# Fitting a nanobody to a helical surface of DNA polymerase III subunit psi

A helical surface that displays tryptophans among charged and amide side chains poses a mixed chemical problem: a binder has to cover the rings without burying polar groups that lack a partner. The target here, DNA polymerase III subunit psi from Shewanella, presented such a site to a nanobody.

Target sequence: MNSYLHAMGITEWQPKSAQITEGLWLLSDNSAEVSLEHPLVQEVLKLLDVDSRDCQIASSDTAAKIASANVLWDMRAQAQTGRLRSQPLPMLCQSAQGKRDLWQQIWQLQVQQQQ

Starting nanobody: EVQLVESGGGLVQAGGSLRLSCAASGSISDSLFLRWYRQAPGKQRELVASIFDGDNTLYVDSVKGRFTISRDNAENTLYLQMNSLKPEDTAVYYCWDLDFINDEFHYWGQGTQVTVSS

Structure prediction before any mutation:
Amino acid sequence: MNSYLHAMGITEWQPKSAQITEGLWLLSDNSAEVSLEHPLVQEVLKLLDVDSRDCQIASSDTAAKIASANVLWDMRAQAQTGRLRSQPLPMLCQSAQGKRDLWQQIWQLQVQQQQ
Amino acid sequence: EVQLVESGGGLVQAGGSLRLSCAASGSISDSLFLRWYRQAPGKQRELVASIFDGDNTLYVDSVKGRFTISRDNAENTLYLQMNSLKPEDTAVYYCWDLDFINDEFHYWGQGTQVTVSS
Repeated sequence: MNSYLHAMGITEWQPKSAQITEGLWLLSDNSAEVSLEHPLVQEVLKLLDVDSRDCQIASSDTAAKIASANVLWDMRAQAQTGRLRSQPLPMLCQSAQGKRDLWQQIWQLQVQQQQ
Repeated sequence: EVQLVESGGGLVQAGGSLRLSCAASGSISDSLFLRWYRQAPGKQRELVASIFDGDNTLYVDSVKGRFTISRDNAENTLYLQMNSLKPEDTAVYYCWDLDFINDEFHYWGQGTQVTVSS
């Protein structure tokens, strides 16, 4: 059952999907494009004071199951979740504006932590 | 490649002041993130202060109200004004520049020693 059927007052039974509610996740459309050893990834994690050993990478069906609160960085083309959002890593690495937008998000997170 | 050179360190008594400078060989006007870090003997390098996008600043709690980070784009220099110095401020101080334009993500300075005697 989807949400618009529910809004019309029609209740459709659905099994409750398992969600992943632990850990810190980096999301990608293609996990082969992202590595915790990638220099840009390491720099972002360092700026956030996050240990890479606490992070995992997810794509495809696994990414769809991860609770939004556990998404650290969403690098999917249609990124809609996470504390940080950017275009896919290969495109981000070629984009000065993409990196500028990412640094601005990191700064805003740091401002929130100081308050 | 940008080179960063810190200066202005030295020996000072507790309660005293120092002003650190970080001269850059390239322009810092395009840098979005500039930071001071410090490293005490036997400890990990730690953040002290950040400046973002001109005049937005953040400080770690241990230096709030005592230290002021600033920059002068015309002189191509980052500053750290340190007042009310304490012995625990003793460390090598490094400036750090985040450079996203040249595919180098950041640069470190060589460091300047600050020693605060009791």

All structures and binding outcomes were computed, and none was measured experimentally. Residues are numbered sequentially along each chain, without an antibody numbering scheme.

Initially, the binder's three loops, CDR1 to CDR3, gathered around target W103 and W107, with CDR3 also reaching target P39, L40, E43 and L47. Each design was built on the best so far, the incumbent, and compared with it.

## Design 1: R35Q and F52M

R35Q with F52M made predicted binding about the same, so the incumbent stayed. Glutamine lost the arginine's hydrogen bond to target Q110, while methionine kept target Q104 and W107 but gave up W103. The pose shifted and shed other contacts, leaving the even outcome unexplained.

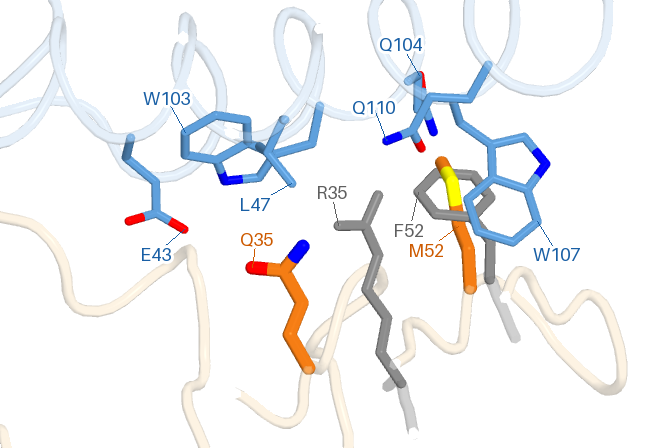
F52M and R35Q near target W103, W107 and Q110, with old side chains gray, new ones orange and target residues blue. Here and below, any dashes link polar atoms that lie close in one sampled model; a bond that most other predictions lack is treated as absent in the text.

## Design 2: F33V, I51W and H106K

Against the incumbent, F33V, I51W and H106K were predicted to leave a poorer binder. Binder F33 had covered target W103 and W107, and binder H106 had hydrogen-bonded to target E43. No reliable pose emerged, so lost coverage by the smaller valine was only a possibility.

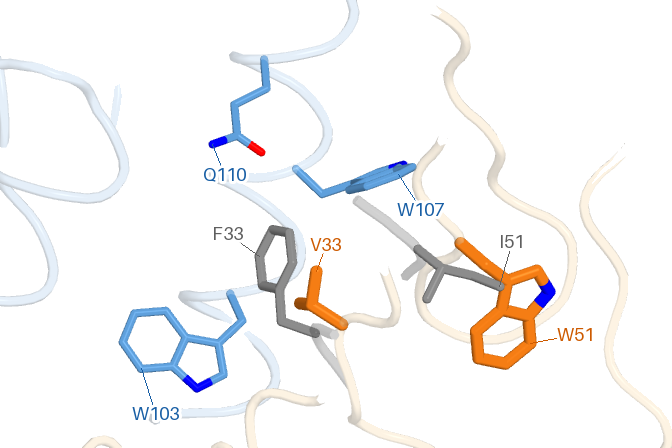
F33V and I51W near target W103, W107 and Q110.

## Design 3: F52L, T57I and L98Q

When F52L, T57I and L98Q went in, predicted affinity fell. Binder F52 and L98 had both rested against target W103. The variant could not be placed with confidence, but a polar amide may have suited that ring less than leucine did.

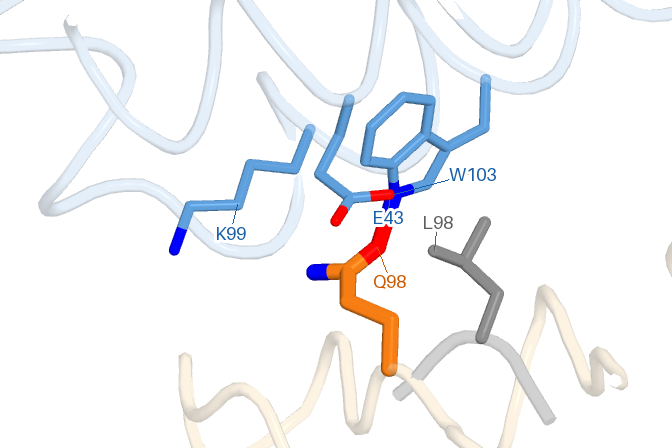
L98Q near target E43, K99 and W103.

## Design 4: F33L, D55G and F100Y

Between the incumbent and the F33L, D55G, F100Y variant, the better predicted binder was the incumbent. Both phenylalanines had touched target W103, whereas binder D55 had no stable partner. An uncertain pose left the cause open.

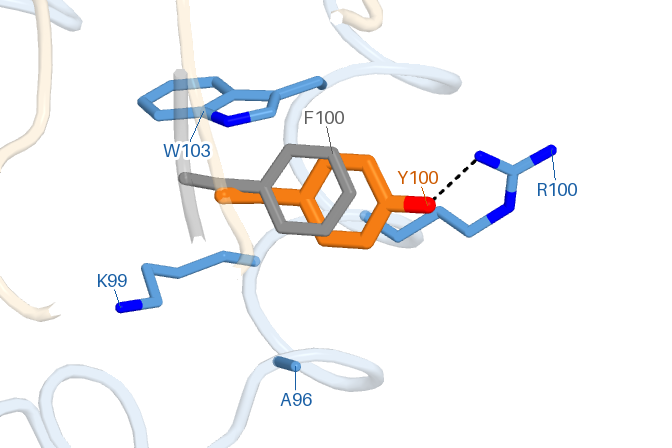
F100Y near target A96, K99, R100 and W103.

## Design 5: F52N and F105Y

F52N and F105Y made predicted binding stronger, and both were carried forward. Asparagine in CDR2 retained only target W107, tyrosine in CDR3 kept target P39, L40 and E43, and binder L32 gained target W103. The more polar side chains perhaps suited these mixed surroundings, though neither change was tested alone.

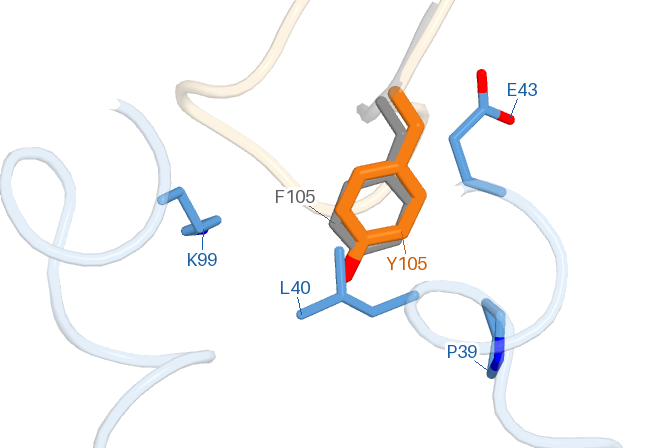
F105Y near target P39, L40 and E43.

## Design 6: S50Y and I101Q

In the S50Y, I101Q variant, modelled recognition was far poorer than in the incumbent. Binder S50 had sat against target W107, while binder I101 had no lasting contact. Tyrosine may have crowded the tryptophan, although there was no trustworthy pose to confirm it.

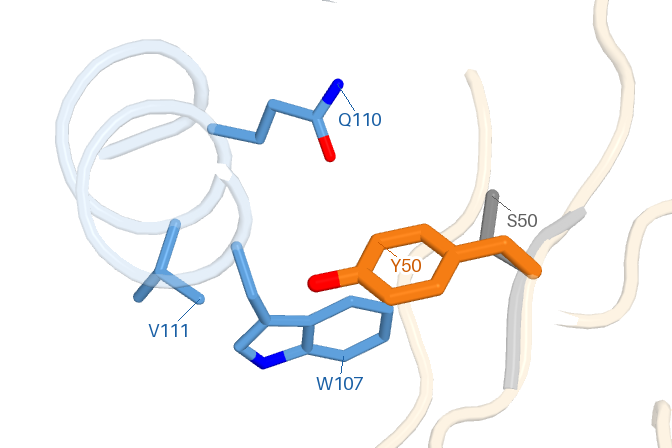
S50Y near target W107, Q110 and V111, with the variant laid onto the earlier pose.

## Design 7: L32Y and Y105R

L32Y with Y105R left predicted binding essentially unchanged, and neither was kept. In CDR1, tyrosine added target R100 to the leucine's contact with W103. Arginine, however, abandoned target P39 and L40 and only grazed E43, and binder F100 lost packing too. Gain and loss may have cancelled.

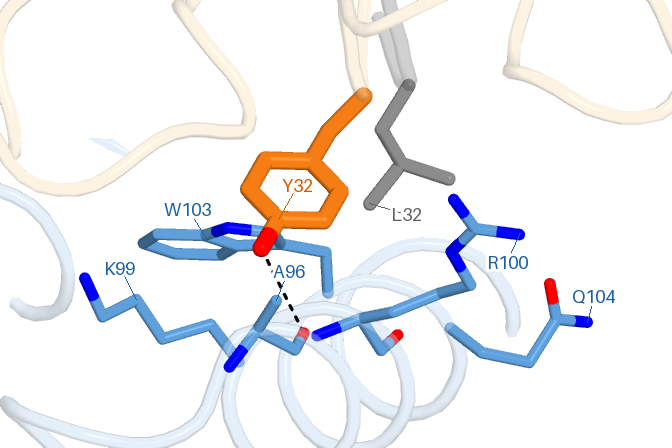
L32Y near target R100, W103 and Q104.

## Design 8: F33L, R35H and N52Y

F33L, R35H and N52Y were predicted to give a much poorer binder than the incumbent. Binder F33 had nestled against target W103, I106 and W107, with binder N52 also on that last ring. Reshaping both may have spoiled the fit, but the new arrangement was unresolved.

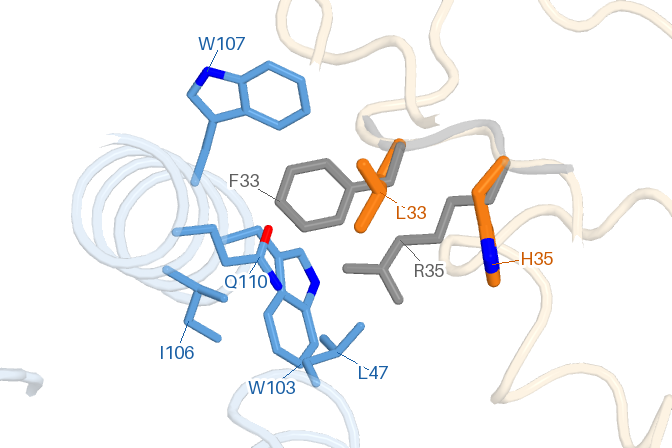
F33L and R35H near target W103, I106 and W107, with the variant laid onto the earlier pose.

## Design 9: I51F, L58Y, Y59D and F100V

With I51F, L58Y, Y59D and F100V in place, computed affinity fell sharply. Binder L58 had lain along target W107, Q110, V111 and Q114, and binder F100 against target K99 and W103. Two separate patches were altered, and without a dependable pose neither could be singled out.

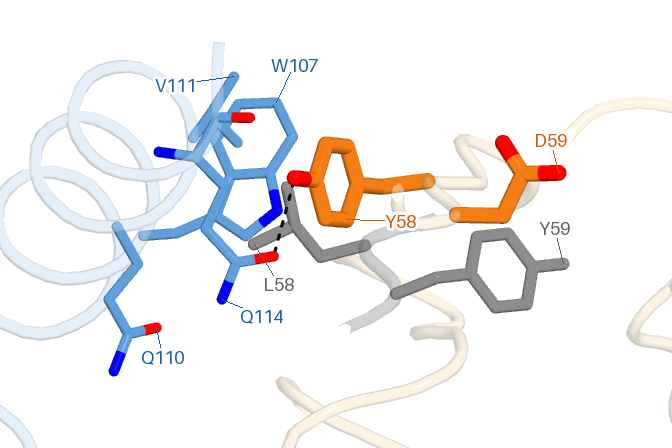
L58Y and Y59D near target W107, Q110, V111 and Q114.

## Design 10: L32Y and H106S

Of the incumbent and the L32Y, H106S variant, the better predicted binder was the variant, which took over. Tyrosine kept target W103 and added packing and a backbone hydrogen bond at target Q104. Serine preserved the hydrogen bond to target E43 without the histidine's packing. Unlike in design 7, L32Y came with binder Y105 intact, which may have let its benefit show, though H106S could also have contributed.

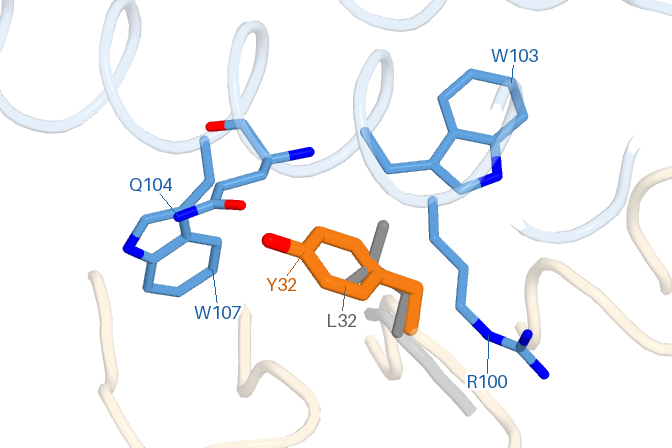
L32Y near target R100, W103, Q104 and W107.

## Design 11: S50Y and L98I

With S50Y and L98I, predicted recognition was far below the incumbent's. Binder S50 had touched target W107, and binder L98 target W103. No credible pose was found, but a second large loss involving S50Y suggested little room beside that serine.

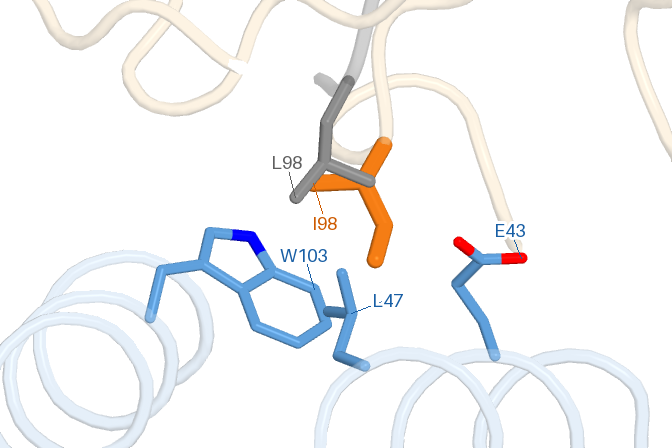
L98I near target E43, L47 and W103.

## Design 12: Y32W, I51T and L58I

Y32W, I51T and L58I made predicted binding weaker. Tryptophan met target R100 and W103 but lost the packing and hydrogen bond at target Q104. The other two positions kept their partners, so the missing tyrosine hydroxyl was a plausible cause.

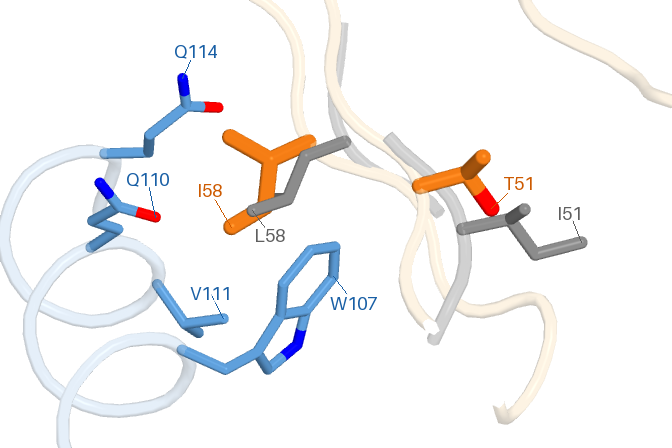
L58I and I51T near target W107, Q110, V111 and Q114.

## Design 13: S50R, L58W, Y59N and Y105W

Against the incumbent, S50R, L58W, Y59N and Y105W were expected to leave a far poorer binder. Binder S50 and L58 had both bordered target W107, where two bulky replacements may not have fitted. The modelled complex was too uncertain to tell.

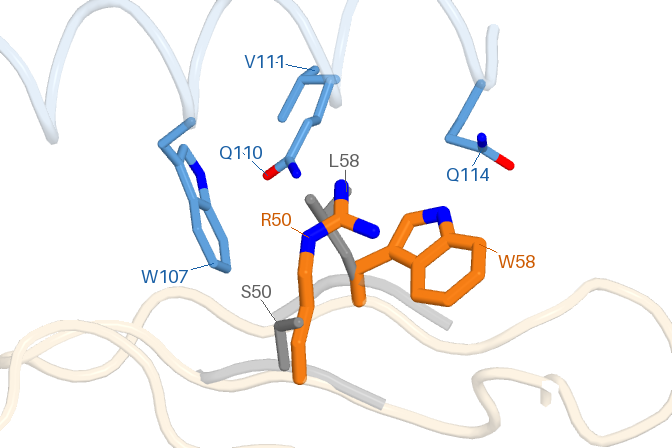
L58W and S50R near target W107, Q110, V111 and Q114.

## Design 14: R35K and L98F

When R35K and L98F were introduced, predicted affinity dropped. Lysine, like arginine, only brushed target L47 and Q110. Phenylalanine kept target W103 and added E43, but among other shifts, binder Y32 lost packing on target Q104 and binder F33 on target I106. The larger ring may have unsettled its neighbours.

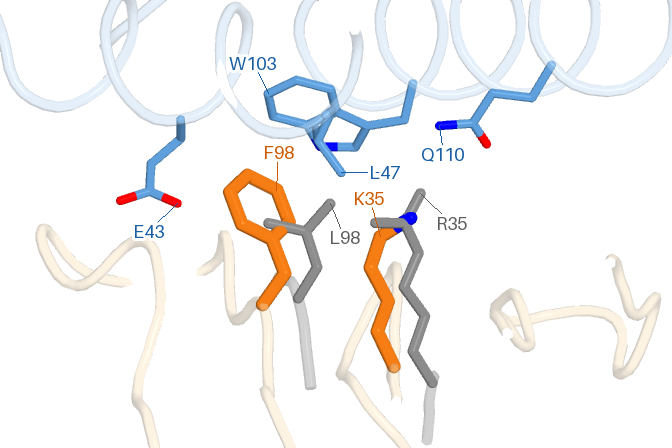
L98F and R35K near target E43, L47, W103 and Q110.

## Design 15: L58F, D99K and Y105R

Between the incumbent and the L58F, D99K, Y105R variant, the prediction favored the incumbent. Phenylalanine lost the leucine's contact with target V111, and arginine lost the tyrosine's with target P39, while binder position 99 remained unengaged. Reduced nonpolar packing probably contributed.

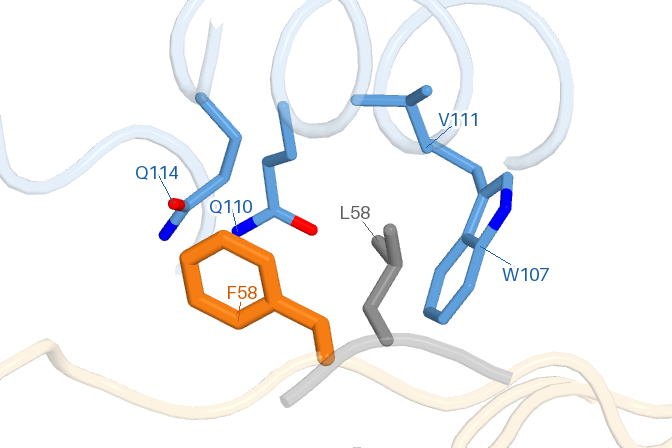
L58F near target W107, Q110, V111 and Q114.

## Design 16: Y105W and S106V

In the Y105W, S106V variant, computed recognition was poorer than in the incumbent. Tryptophan reached target L40 as well as P39, but valine replaced a hydrogen bond to target E43 with simple packing. Putting a nonpolar group against that carboxylate may have cost more than the larger ring gained.

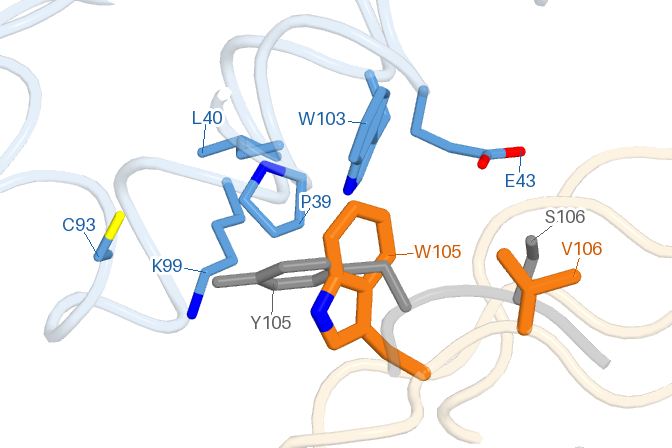
Y105W and S106V near target P39, L40 and E43.

## Design 17: G54D, N56D and E104Q

G54D, N56D and E104Q strengthened predicted binding, and all were kept. Two previously idle binder positions engaged: D54 formed a salt bridge with target R100, and the new glutamine settled against target L40. Binder position 56 stayed on target W107. Pairing opposite charges and removing a charge near a leucine could both have helped.

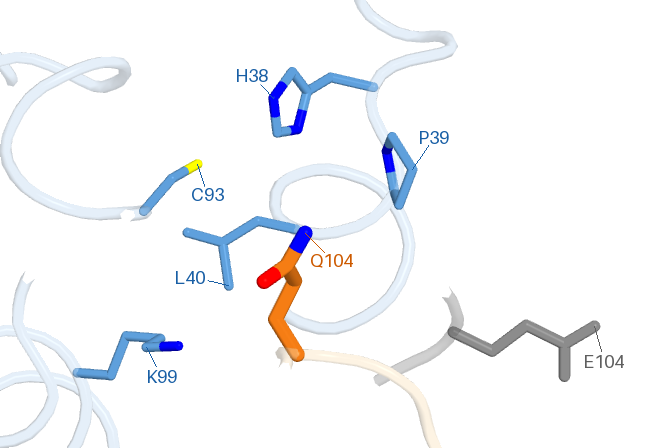
E104Q near target P39, L40 and C93, with the old binder laid onto the new pose.

## Design 18: F33L, D55G, F100Y and I101S

Against the incumbent, F33L, D55G, F100Y and I101S were predicted to give a better binder, and were adopted. Leucine kept only target W107, and tyrosine lay on target A96, K99 and R100, leaving W103. CDR3 traded other contacts too: binder L98 gained target L47, and binder D99 and N102 gained backbone hydrogen bonds to target W103 and K99 respectively, while binder Q104 left target L40.

Three of these changes had made up design 4. The reversal could reflect I101S, the changes adopted in between, or both.

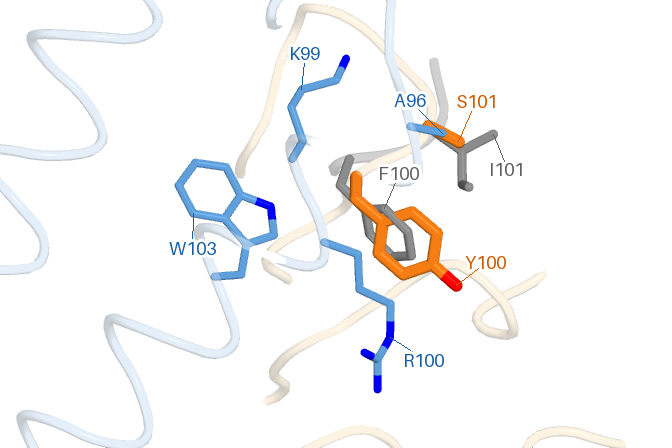
F100Y and I101S near target A96, K99, R100 and W103.

## The resulting nanobody

Design 18 was the best overall, with a confidently modelled interface and far stronger predicted binding than the start.

Final sequence: EVQLVESGGGLVQAGGSLRLSCAASGSISDSYLLRWYRQAPGKQRELVASINDDGDTLYVDSVKGRFTISRDNAENTLYLQMNSLKPEDTAVYYCWDLDYSNDQYSYWGQGTQVTVSS

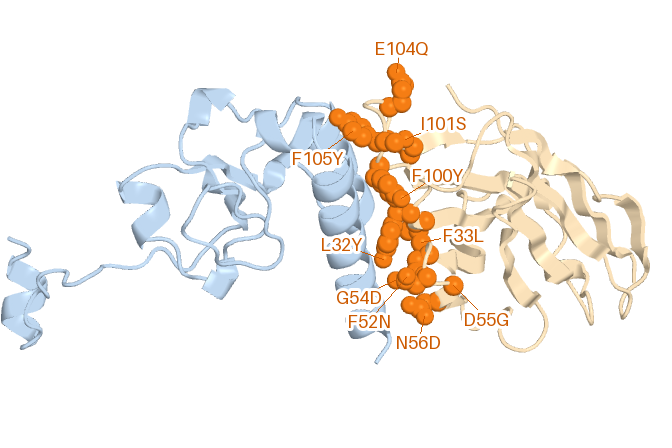
The final complex, with the target pale blue, the binder pale orange and side chains that differ from the start as orange spheres.

## What this target wants from a binder

The predictions favored close coverage of target W103 and W107 by binder Y32 and a set of small or aliphatic side chains, including L33, S50, N52, L58 and L98. Around this core they favored polar partners: binder D53 and D54 for target R100, binder S106 for target E43, and binder R35 for target Q110, although that bond appeared dispensable. In CDR3, binder Y100 covered target A96, K99 and R100, binder Y105 covered target P39 and L40, and binder W96 met target L47.

The predictions disfavored designs with bulk at binder position 50, replacements for binder L58 or L98, or valine facing target E43. Neither arginine nor tryptophan at binder position 105 featured in an improvement. Because changes always came in groups, these preferences are inferences, and a change disfavored in one background may be accepted in another.